User: The target is 2-isopropylmalate synthase.

Target sequence: MAQTLTLTTVLEPRGPAAAVIFTDEQVAELGAGKKAFPVTVRIGDATLGARLARMGGENLIGFSKAARTTLGVAIGDTVDITIAVDDAPREVEIPPALAEALDADPVAKTAFDALAYSRRKEHARSVADAKKDETRARRVVAVLSALAEK

Starting nanobody, numbered sequentially along the chain: QVQLQESGGGLVQPGGSLRLSCAASGFTFSSYLMGWVRQAPGEGREWVSAITRSSGFTYYADSVKGRFTIARDNVKNTLYLLMDSLKSDDTAVYYCARISLLPGTSEISFDYWGQGTQVTVSS

Predicted structure:
């Protein structure tokens, strides 16, 4: 599928941040039916990960101060921007201890796979960062308890 | 309405074995992670073990790992703790507990407790 969109546009002010605005047609072409999804943004030689989402009736990608610094841009600039759907960040590297526990509990695995990417990443990181086996096992229990919640 | 009732405690010599049981009622037992917590005289409570809903994952404190085995029977709504190679340091009241999280955190909490069963390991 065509997964890239290039356009010249203005970084519009949105409160303390900036945004690039997209038409519904552009989102439909890029997202393959999804209305919110992660993207890679490129301006000039700089790139970063971001998210296209709908907010307040608009389709936009927001740029924090940190993001603008990385990209070398300012609010109000006209930019040539390339947007690609970011396939890589959808996968989370699952630590062996968590993977084993999820494999043994199909209900928990289904719940885990249904979580947003950021939540799956945080659970995986929590288990991966444990230095002692006991701590790691406790964090696996905490993940499984969170997945069991109503 | 949630009820957890422990049994199987008693007096045992060092090196001995005991099996604790916990009968659960008043909730859908199979929908909850369950654990065992113990409290020695003059001590705080210690999280001893936990088991997932399907028994696919178990947790043991380092102090009991290799000696204790947690198990559950979701048909009988019963939780078990099989204790082997008991030491005097295992002397405590043992509580069956239902696992939850502390509100607004990702830390384990136990939201319902049994009355406890006394385990005494003495020479």
């Amino acid at each position: 599928m065509a997964q890239t969109l290039t356009l010249t546009t203005v970084l519009e002010p949105r409160g303390p941040a900036a945004a690039v605005i997209f038409t519904d047609e552009q989102v439909a072409e890029l997202g393959a039916g999804k209305k919110a999804f992660p993207v890679t943004v490129r301006i000039g030689d700089a790139t970063l990960g971001a998210r296209l989402a709908r907010m307040g009736g608009e389709n936009l990608i927001g740029f924090s101060k940190a993001a603008r610094t990385t990209l070398g841009v300012a609010i109000g600039d006209t930019v040539d921007i390339t947007i690609a759907v970011d396939d890589a960040p959808r996968e989370v590297e699952i630590p062996p201890a968590l993977a084993e526990a999820l494999d043994a509990d199909p209900v928990a695995k289904t719940a885990f796979d249904a979580l947003a990417y950021s939540r799956r990443k945080e659970h995986a990181r929590s288990v991966a960062d444990a230095k002692k086996d006991e701590t790691r096992a406790r964090r696996v229990v905490a993940v499984l308890s969170a997945l069991a919640e109503k | 309405q949630v009820q957890l009732q422990e049994s199987g405690g008693g007096l045992v010599q060092p090196g001995g074995s005991l099996r604790l049981s916990c009968a659960a009622s008043g909730f859908t037992f199979s929908s909850y992670l369950m654990g065992w917590v113990r409290q020695a005289p003059g001590e705080g409570r210690e999280w001893v073990s936990a088991i997932t809903r399907s028994s696919g994952f178990t947790y043991y404190a380092d102090s009991v790992k290799g000696r204790f085995t947690i198990a559950r029977d979701n048909v009988k709504n019963t939780l078990y703790l099989l204790m082997d190679s008991l030491k005097s340091d295992d002397t405590a009241v043992y509580y069956c507990a239902r696992i939850s999280l502390l509100p607004g955190t990702s830390e384990i909490s136990f939201d319902y407790w049994g009355q406890g069963t006394q385990v005494t390991v003495s020479s």

Expert: All structures and outcomes described here are computed predictions, unverified by measurement.

User: What does arginine in place of the binder's Tyr59 do?

Expert: It ranks far worse than the starting design, which remains the template for further substitutions. Tyr59, in CDR2, hydrogen-bonds to target Glu134 and Arg138 and rests against both and Ala137. The variant has no reliable placement, but losing the ring and bringing a positive charge near target Arg138 are plausible costs.

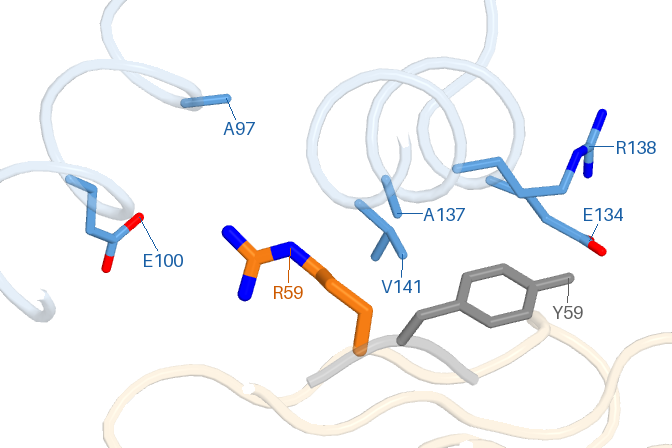
Arginine (orange) in place of Tyr59 (gray), with target residues in blue, including Glu134, Ala137 and Arg138. Here and below, any dashes link polar atoms that lie close in one sampled model; only those that persist from model to model count as bonds in the text.

User: And leucine in place of Ser100, in CDR3?

Expert: Predicted affinity decreases sharply. The serine only grazes target Ser145 and Glu149, and with leucine the binding geometry is uncertain. A bulkier side chain may crowd the interface or reshape the loop.

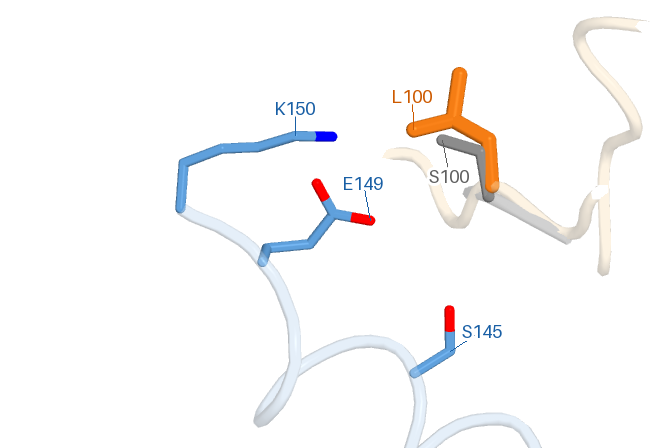
Leucine in place of Ser100, overlaid on the template's pose near target Ser145 and Glu149.

User: What about histidine in place of Tyr32, in CDR1?

Expert: It ranks about level with the template and is not kept. Neither ring makes lasting contact with the target, which may be why the exchange matters little.

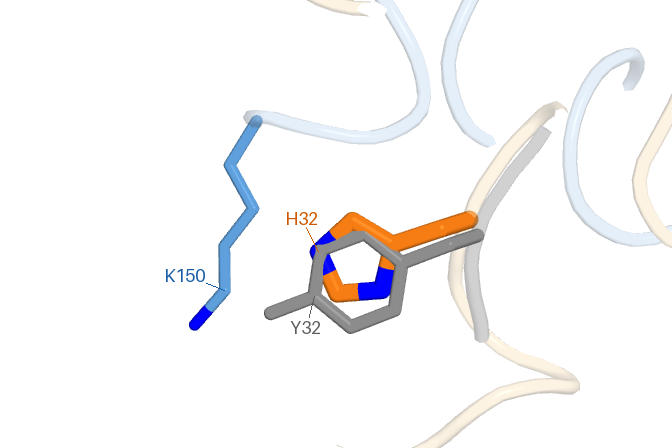
Histidine in place of Tyr32, with target Lys150.

User: How does glutamate in place of Tyr59 fare?

Expert: It scores far below the template. Glutamate could in principle pair with target Arg138, but no dependable complex emerges. Since both charges are unfavorable here, the site probably depends on tyrosine's combination of a flat packing surface and a neutral hydrogen-bonding group.

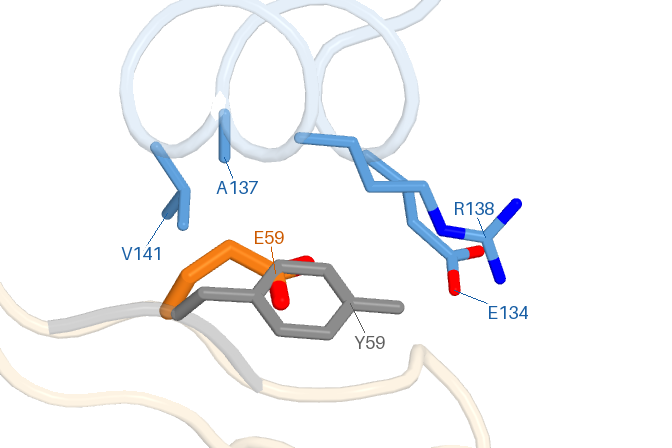
Glutamate in place of Tyr59, overlaid on the template's pose near target Glu134 and Arg138.

User: What happens with methionine in place of Leu101, in CDR3?

Expert: Predicted affinity is essentially unchanged, and leucine stays. Both side chains lie against target Ser145 and Ala146. Methionine also reaches target Glu149, with a hydrogen bond involving the backbone, but the added contact brings no evident benefit.

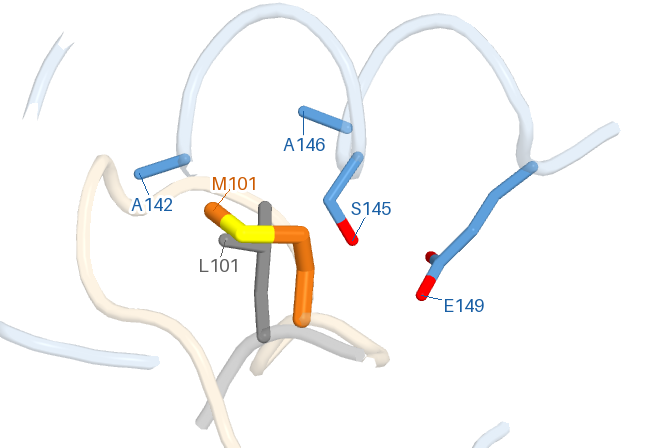
Methionine in place of Leu101 near target Ser145, Ala146 and Glu149, with the template overlaid on the new pose.

User: And tyrosine in place of Ile108, also in CDR3?

Expert: This is computed to be strongly unfavorable. Isoleucine sits against target Val141 and Ala142, a nonpolar patch on a helix. The variant cannot be placed with confidence; the larger ring may simply not fit.

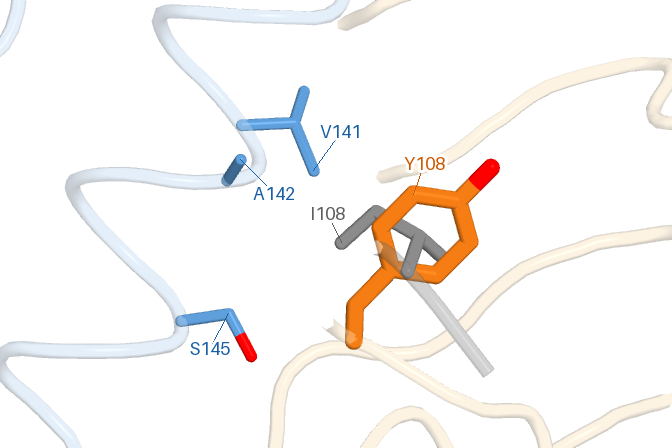
Tyrosine in place of Ile108, overlaid on the template's pose near target Val141 and Ala142.

User: What does valine in place of Phe57, in CDR2, do?

Expert: The variant is predicted to bind much more weakly. Phenylalanine spans a hydrophobic surface formed by target Ala101, Ala137, Val140, Val141 and Leu144. Valine is presumably too short to cover it, though its own contacts are unresolved.

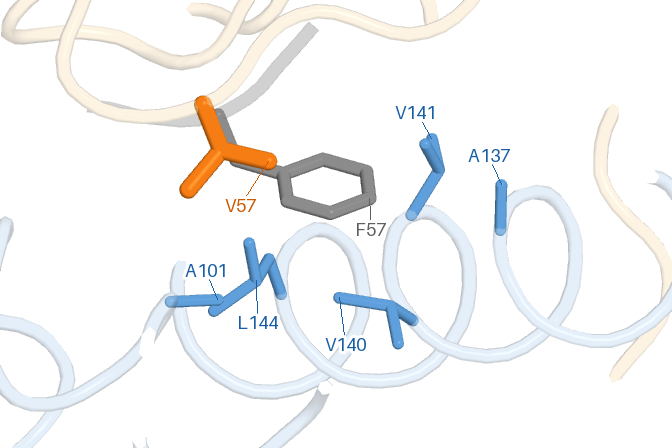
Valine in place of Phe57, overlaid on the template's pose near target Ala101, Val140 and Leu144.

User: How about tyrosine in place of Arg53, in the same loop?

Expert: It ranks worse. Arginine forms a salt bridge with target Asp105 and leans on Ala148. A neutral tyrosine cannot supply that charge pairing, a possible cause, although the variant settles into no clear pose.

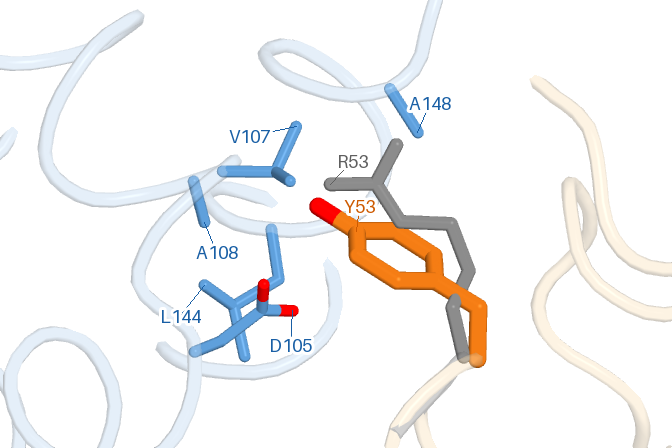
Tyrosine in place of Arg53, overlaid on the template's pose near target Asp105 and Ala148.

User: And threonine in place of Ile108?

Expert: Predicted affinity decreases steeply. Threonine is smaller and more polar, offering less to target Val141 and Ala142, and the complex is poorly defined. Together with the tyrosine trial, this suggests a need for a medium-sized, nonpolar side chain.

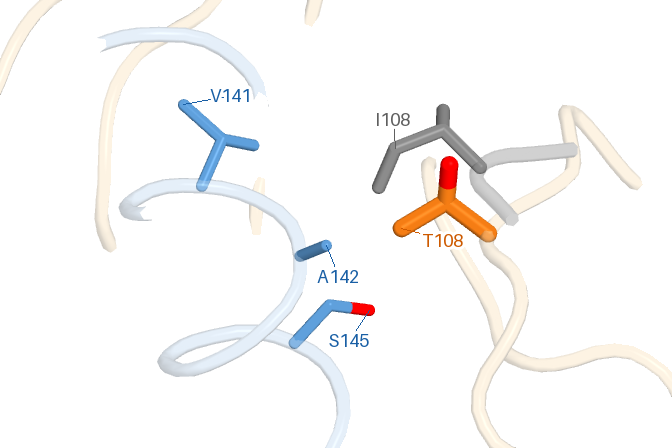
Threonine in place of Ile108, overlaid on the template's pose near target Val141 and Ala142.

User: What about tryptophan in place of Leu33 together with glycine in place of Ser54?

Expert: The pair scores far below the template. Leu33, in CDR1, touches target Leu144 and Ser145, while the binder's Ser54, in CDR2, hydrogen-bonds to the backbone of target Ala104. Tryptophan may crowd the helix and glycine removes the hydroxyl, but the new arrangement is uncertain and neither substitution can be singled out.

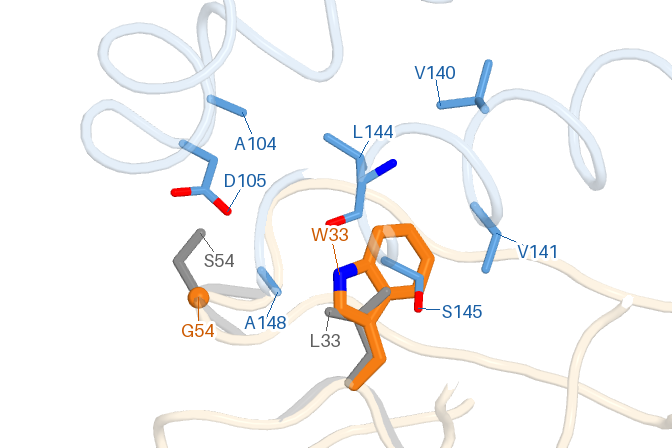
Tryptophan in place of Leu33 and glycine in place of Ser54, overlaid on the template's pose near target Ala104, Leu144 and Ser145.

User: And glutamate in place of Tyr32 with alanine in place of Leu33?

Expert: That combination ranks far worse, with no trustworthy placement. Alanine probably gives up leucine's hydrophobic contact with target Leu144. Binder position 32 tolerates histidine, but a negative charge there could still contribute to the loss.

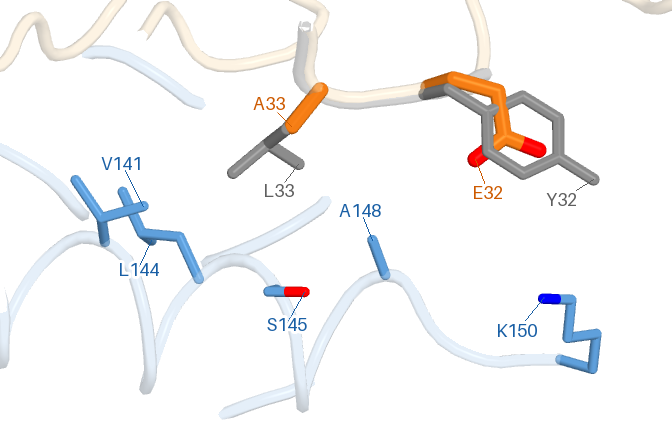
Glutamate in place of Tyr32 and alanine in place of Leu33, overlaid on the template's pose near target Leu144, Ser145 and Lys150.

User: What does leucine in place of Ile99, in CDR3, do?

Expert: It is computed to be unfavorable. Isoleucine only brushes target Ser145 and the variant's pose is unclear, so the contacts do not explain the result.

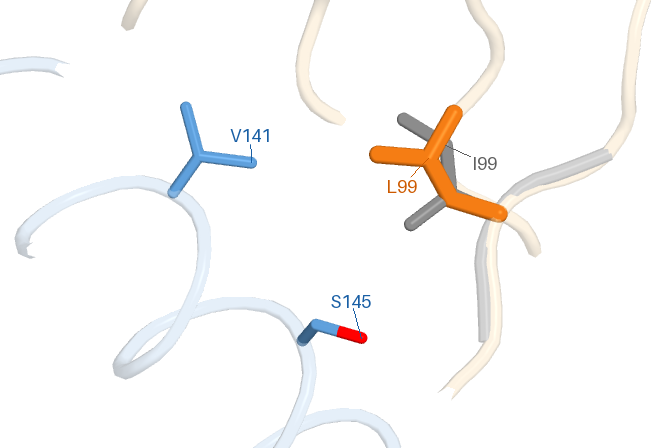
Leucine in place of Ile99, overlaid on the template's pose near target Val141 and Ser145.

User: How does isoleucine in place of Phe57 fare?

Expert: It is predicted to bind much more weakly. As with valine, no convincing complex forms in the prediction. Hydrophobicity alone seems insufficient: the surface around target Val140, Val141 and Leu144 probably needs the ring's reach and breadth.

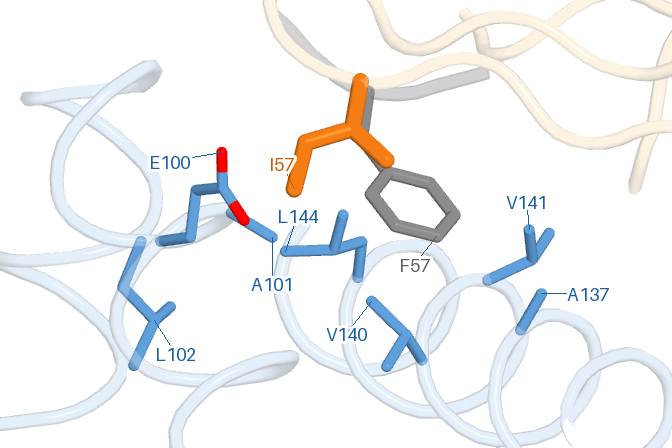
Isoleucine in place of Phe57, overlaid on the template's pose near target Val140, Val141 and Leu144.

User: What about asparagine in place of Ser54 with arginine in place of Leu102?

Expert: This ranks better, and both substitutions enter the template. Asparagine keeps the hydrogen bond to the backbone of target Ala104, while binder position 102, in CDR3, has no persistent target contact before or after. These contacts do not account for the gain, and either substitution could be responsible.

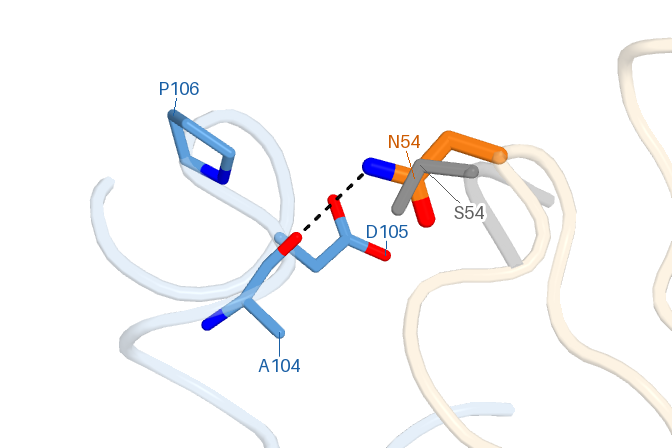
Asparagine in place of Ser54, with target Ala104, Asp105 and Pro106.

User: And tyrosine in place of Ser106, in CDR3?

Expert: Predicted affinity increases, making this the new template. Serine scarcely reaches target Ala142. Tyrosine lies against target Glu122, His123, Ser126, Ala142 and Val143, and hydrogen-bonds to both the backbone and side chain of His123. The gain likely comes from bridging two helices with a side chain suited to their mixed polar and nonpolar surface.

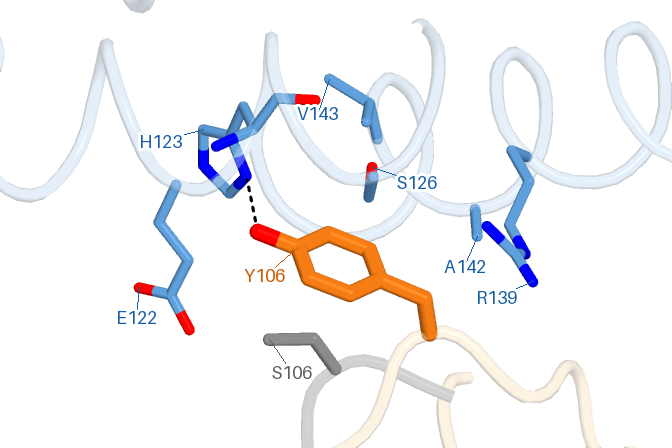
Tyrosine in place of Ser106 near target Glu122, His123, Ser126 and Val143, with the previous template overlaid on the new pose.

User: What happens with leucine in place of Phe57?

Expert: It scores below the template. Leucine touches target Glu100, Ala101 and Ala104, giving up the ring's contacts with Ala137, Val140, Val141 and Leu144. Elsewhere, binder Arg53 regains a salt bridge to target Asp105 that the current template lacks, but binder Leu33, Trp47 and Thr52 lose contact with target Ser145, Val141 and Leu144, respectively. Poorer coverage of that helix probably outweighs the gains.

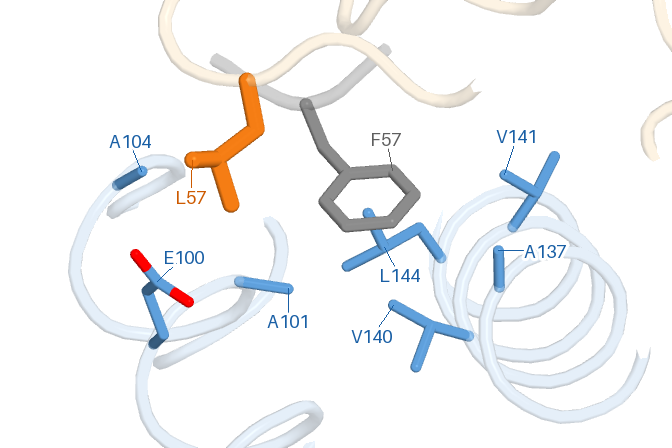
Leucine in place of Phe57, with target Glu100, Ala101, Ala104 and Val141.

User: And leucine in place of Phe57 combined with threonine in place of Ser100?

Expert: The combination ranks worse than the template. Threonine hydrogen-bonds to target Glu149, which serine hardly reaches, but leucine again leaves the hydrophobic helix face, with the same changes elsewhere. The added bond apparently cannot make up for that packing.

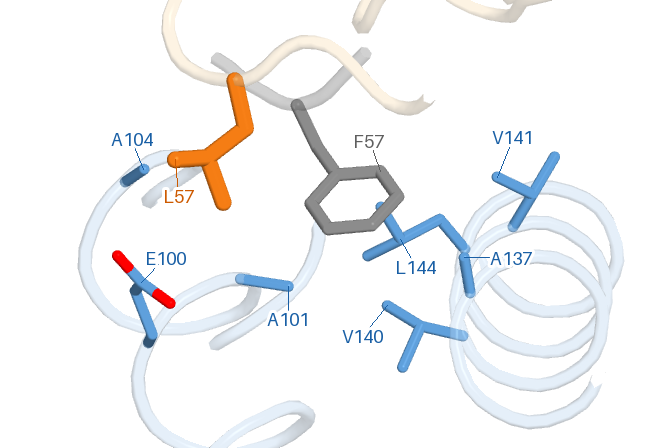
Leucine in place of Phe57, with target Ala101, Val140, Val141 and Leu144.

User: What about serine in place of Gly56 with aspartate in place of Glu107?

Expert: Together they are computed to be unfavorable. In CDR2, serine rests on target Ala104, which glycine only skims. In CDR3, aspartate forms a salt bridge with target Arg138, whereas glutamate has no stable target partner. Binder Ile108 also gains contact with that arginine, but the framework's Trp47 loses target Arg138 and Val141, and binder Thr52 loses target Leu144. The lost packing may be the cost, though it cannot be assigned to either substitution.

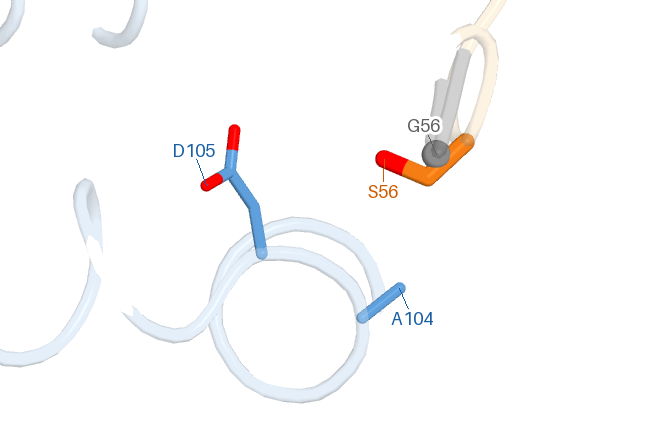
Serine in place of Gly56, with target Ala104 and Asp105.

User: Which design is best overall?

Expert: It carries asparagine in place of Ser54, arginine in place of Leu102 and tyrosine in place of Ser106. It ranks far better than the start, and its interface is predicted with moderate confidence.

Final sequence: QVQLQESGGGLVQPGGSLRLSCAASGFTFSSYLMGWVRQAPGEGREWVSAITRNSGFTYYADSVKGRFTIARDNVKNTLYLLMDSLKSDDTAVYYCARISLRPGTYEISFDYWGQGTQVTVSS

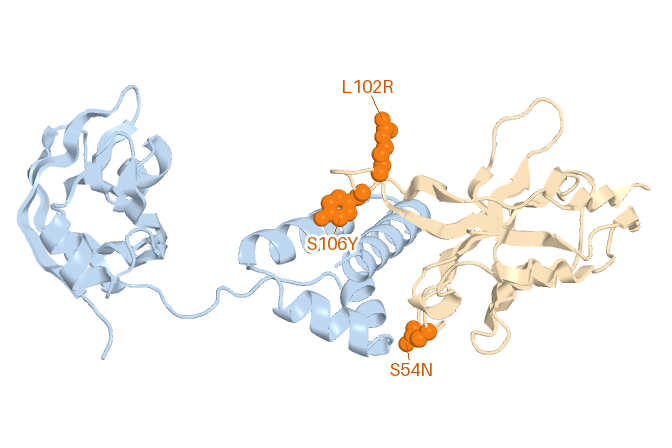
The final complex, with the target pale blue, the binder pale orange and the substituted side chains as orange spheres.

User: What does this target want from a binder?

Expert: The predictions favor close hydrophobic coverage of the target helix around Val141 and Leu144. On the binder, that means an aromatic ring at 57 and a medium-sized aliphatic side chain at 108, supported by Leu33, Trp47, Ala50 and Thr52. Tyrosines suit the more polar margins, with Tyr59 at target Glu134 and Arg138, and Tyr106 extending the interface to target His123. The best design also keeps arginine at 53 and a hydrogen bond from 54 to target Ala104, while position 101 accepts leucine or methionine.

The predictions disfavor smaller aliphatic residues at binder position 57, either charge at 59, tyrosine or threonine at 108, tyrosine at 53, and leucine at 99 or 100. They also argue against adding a hydrogen bond or salt bridge when packing on the central helix is lost along the way.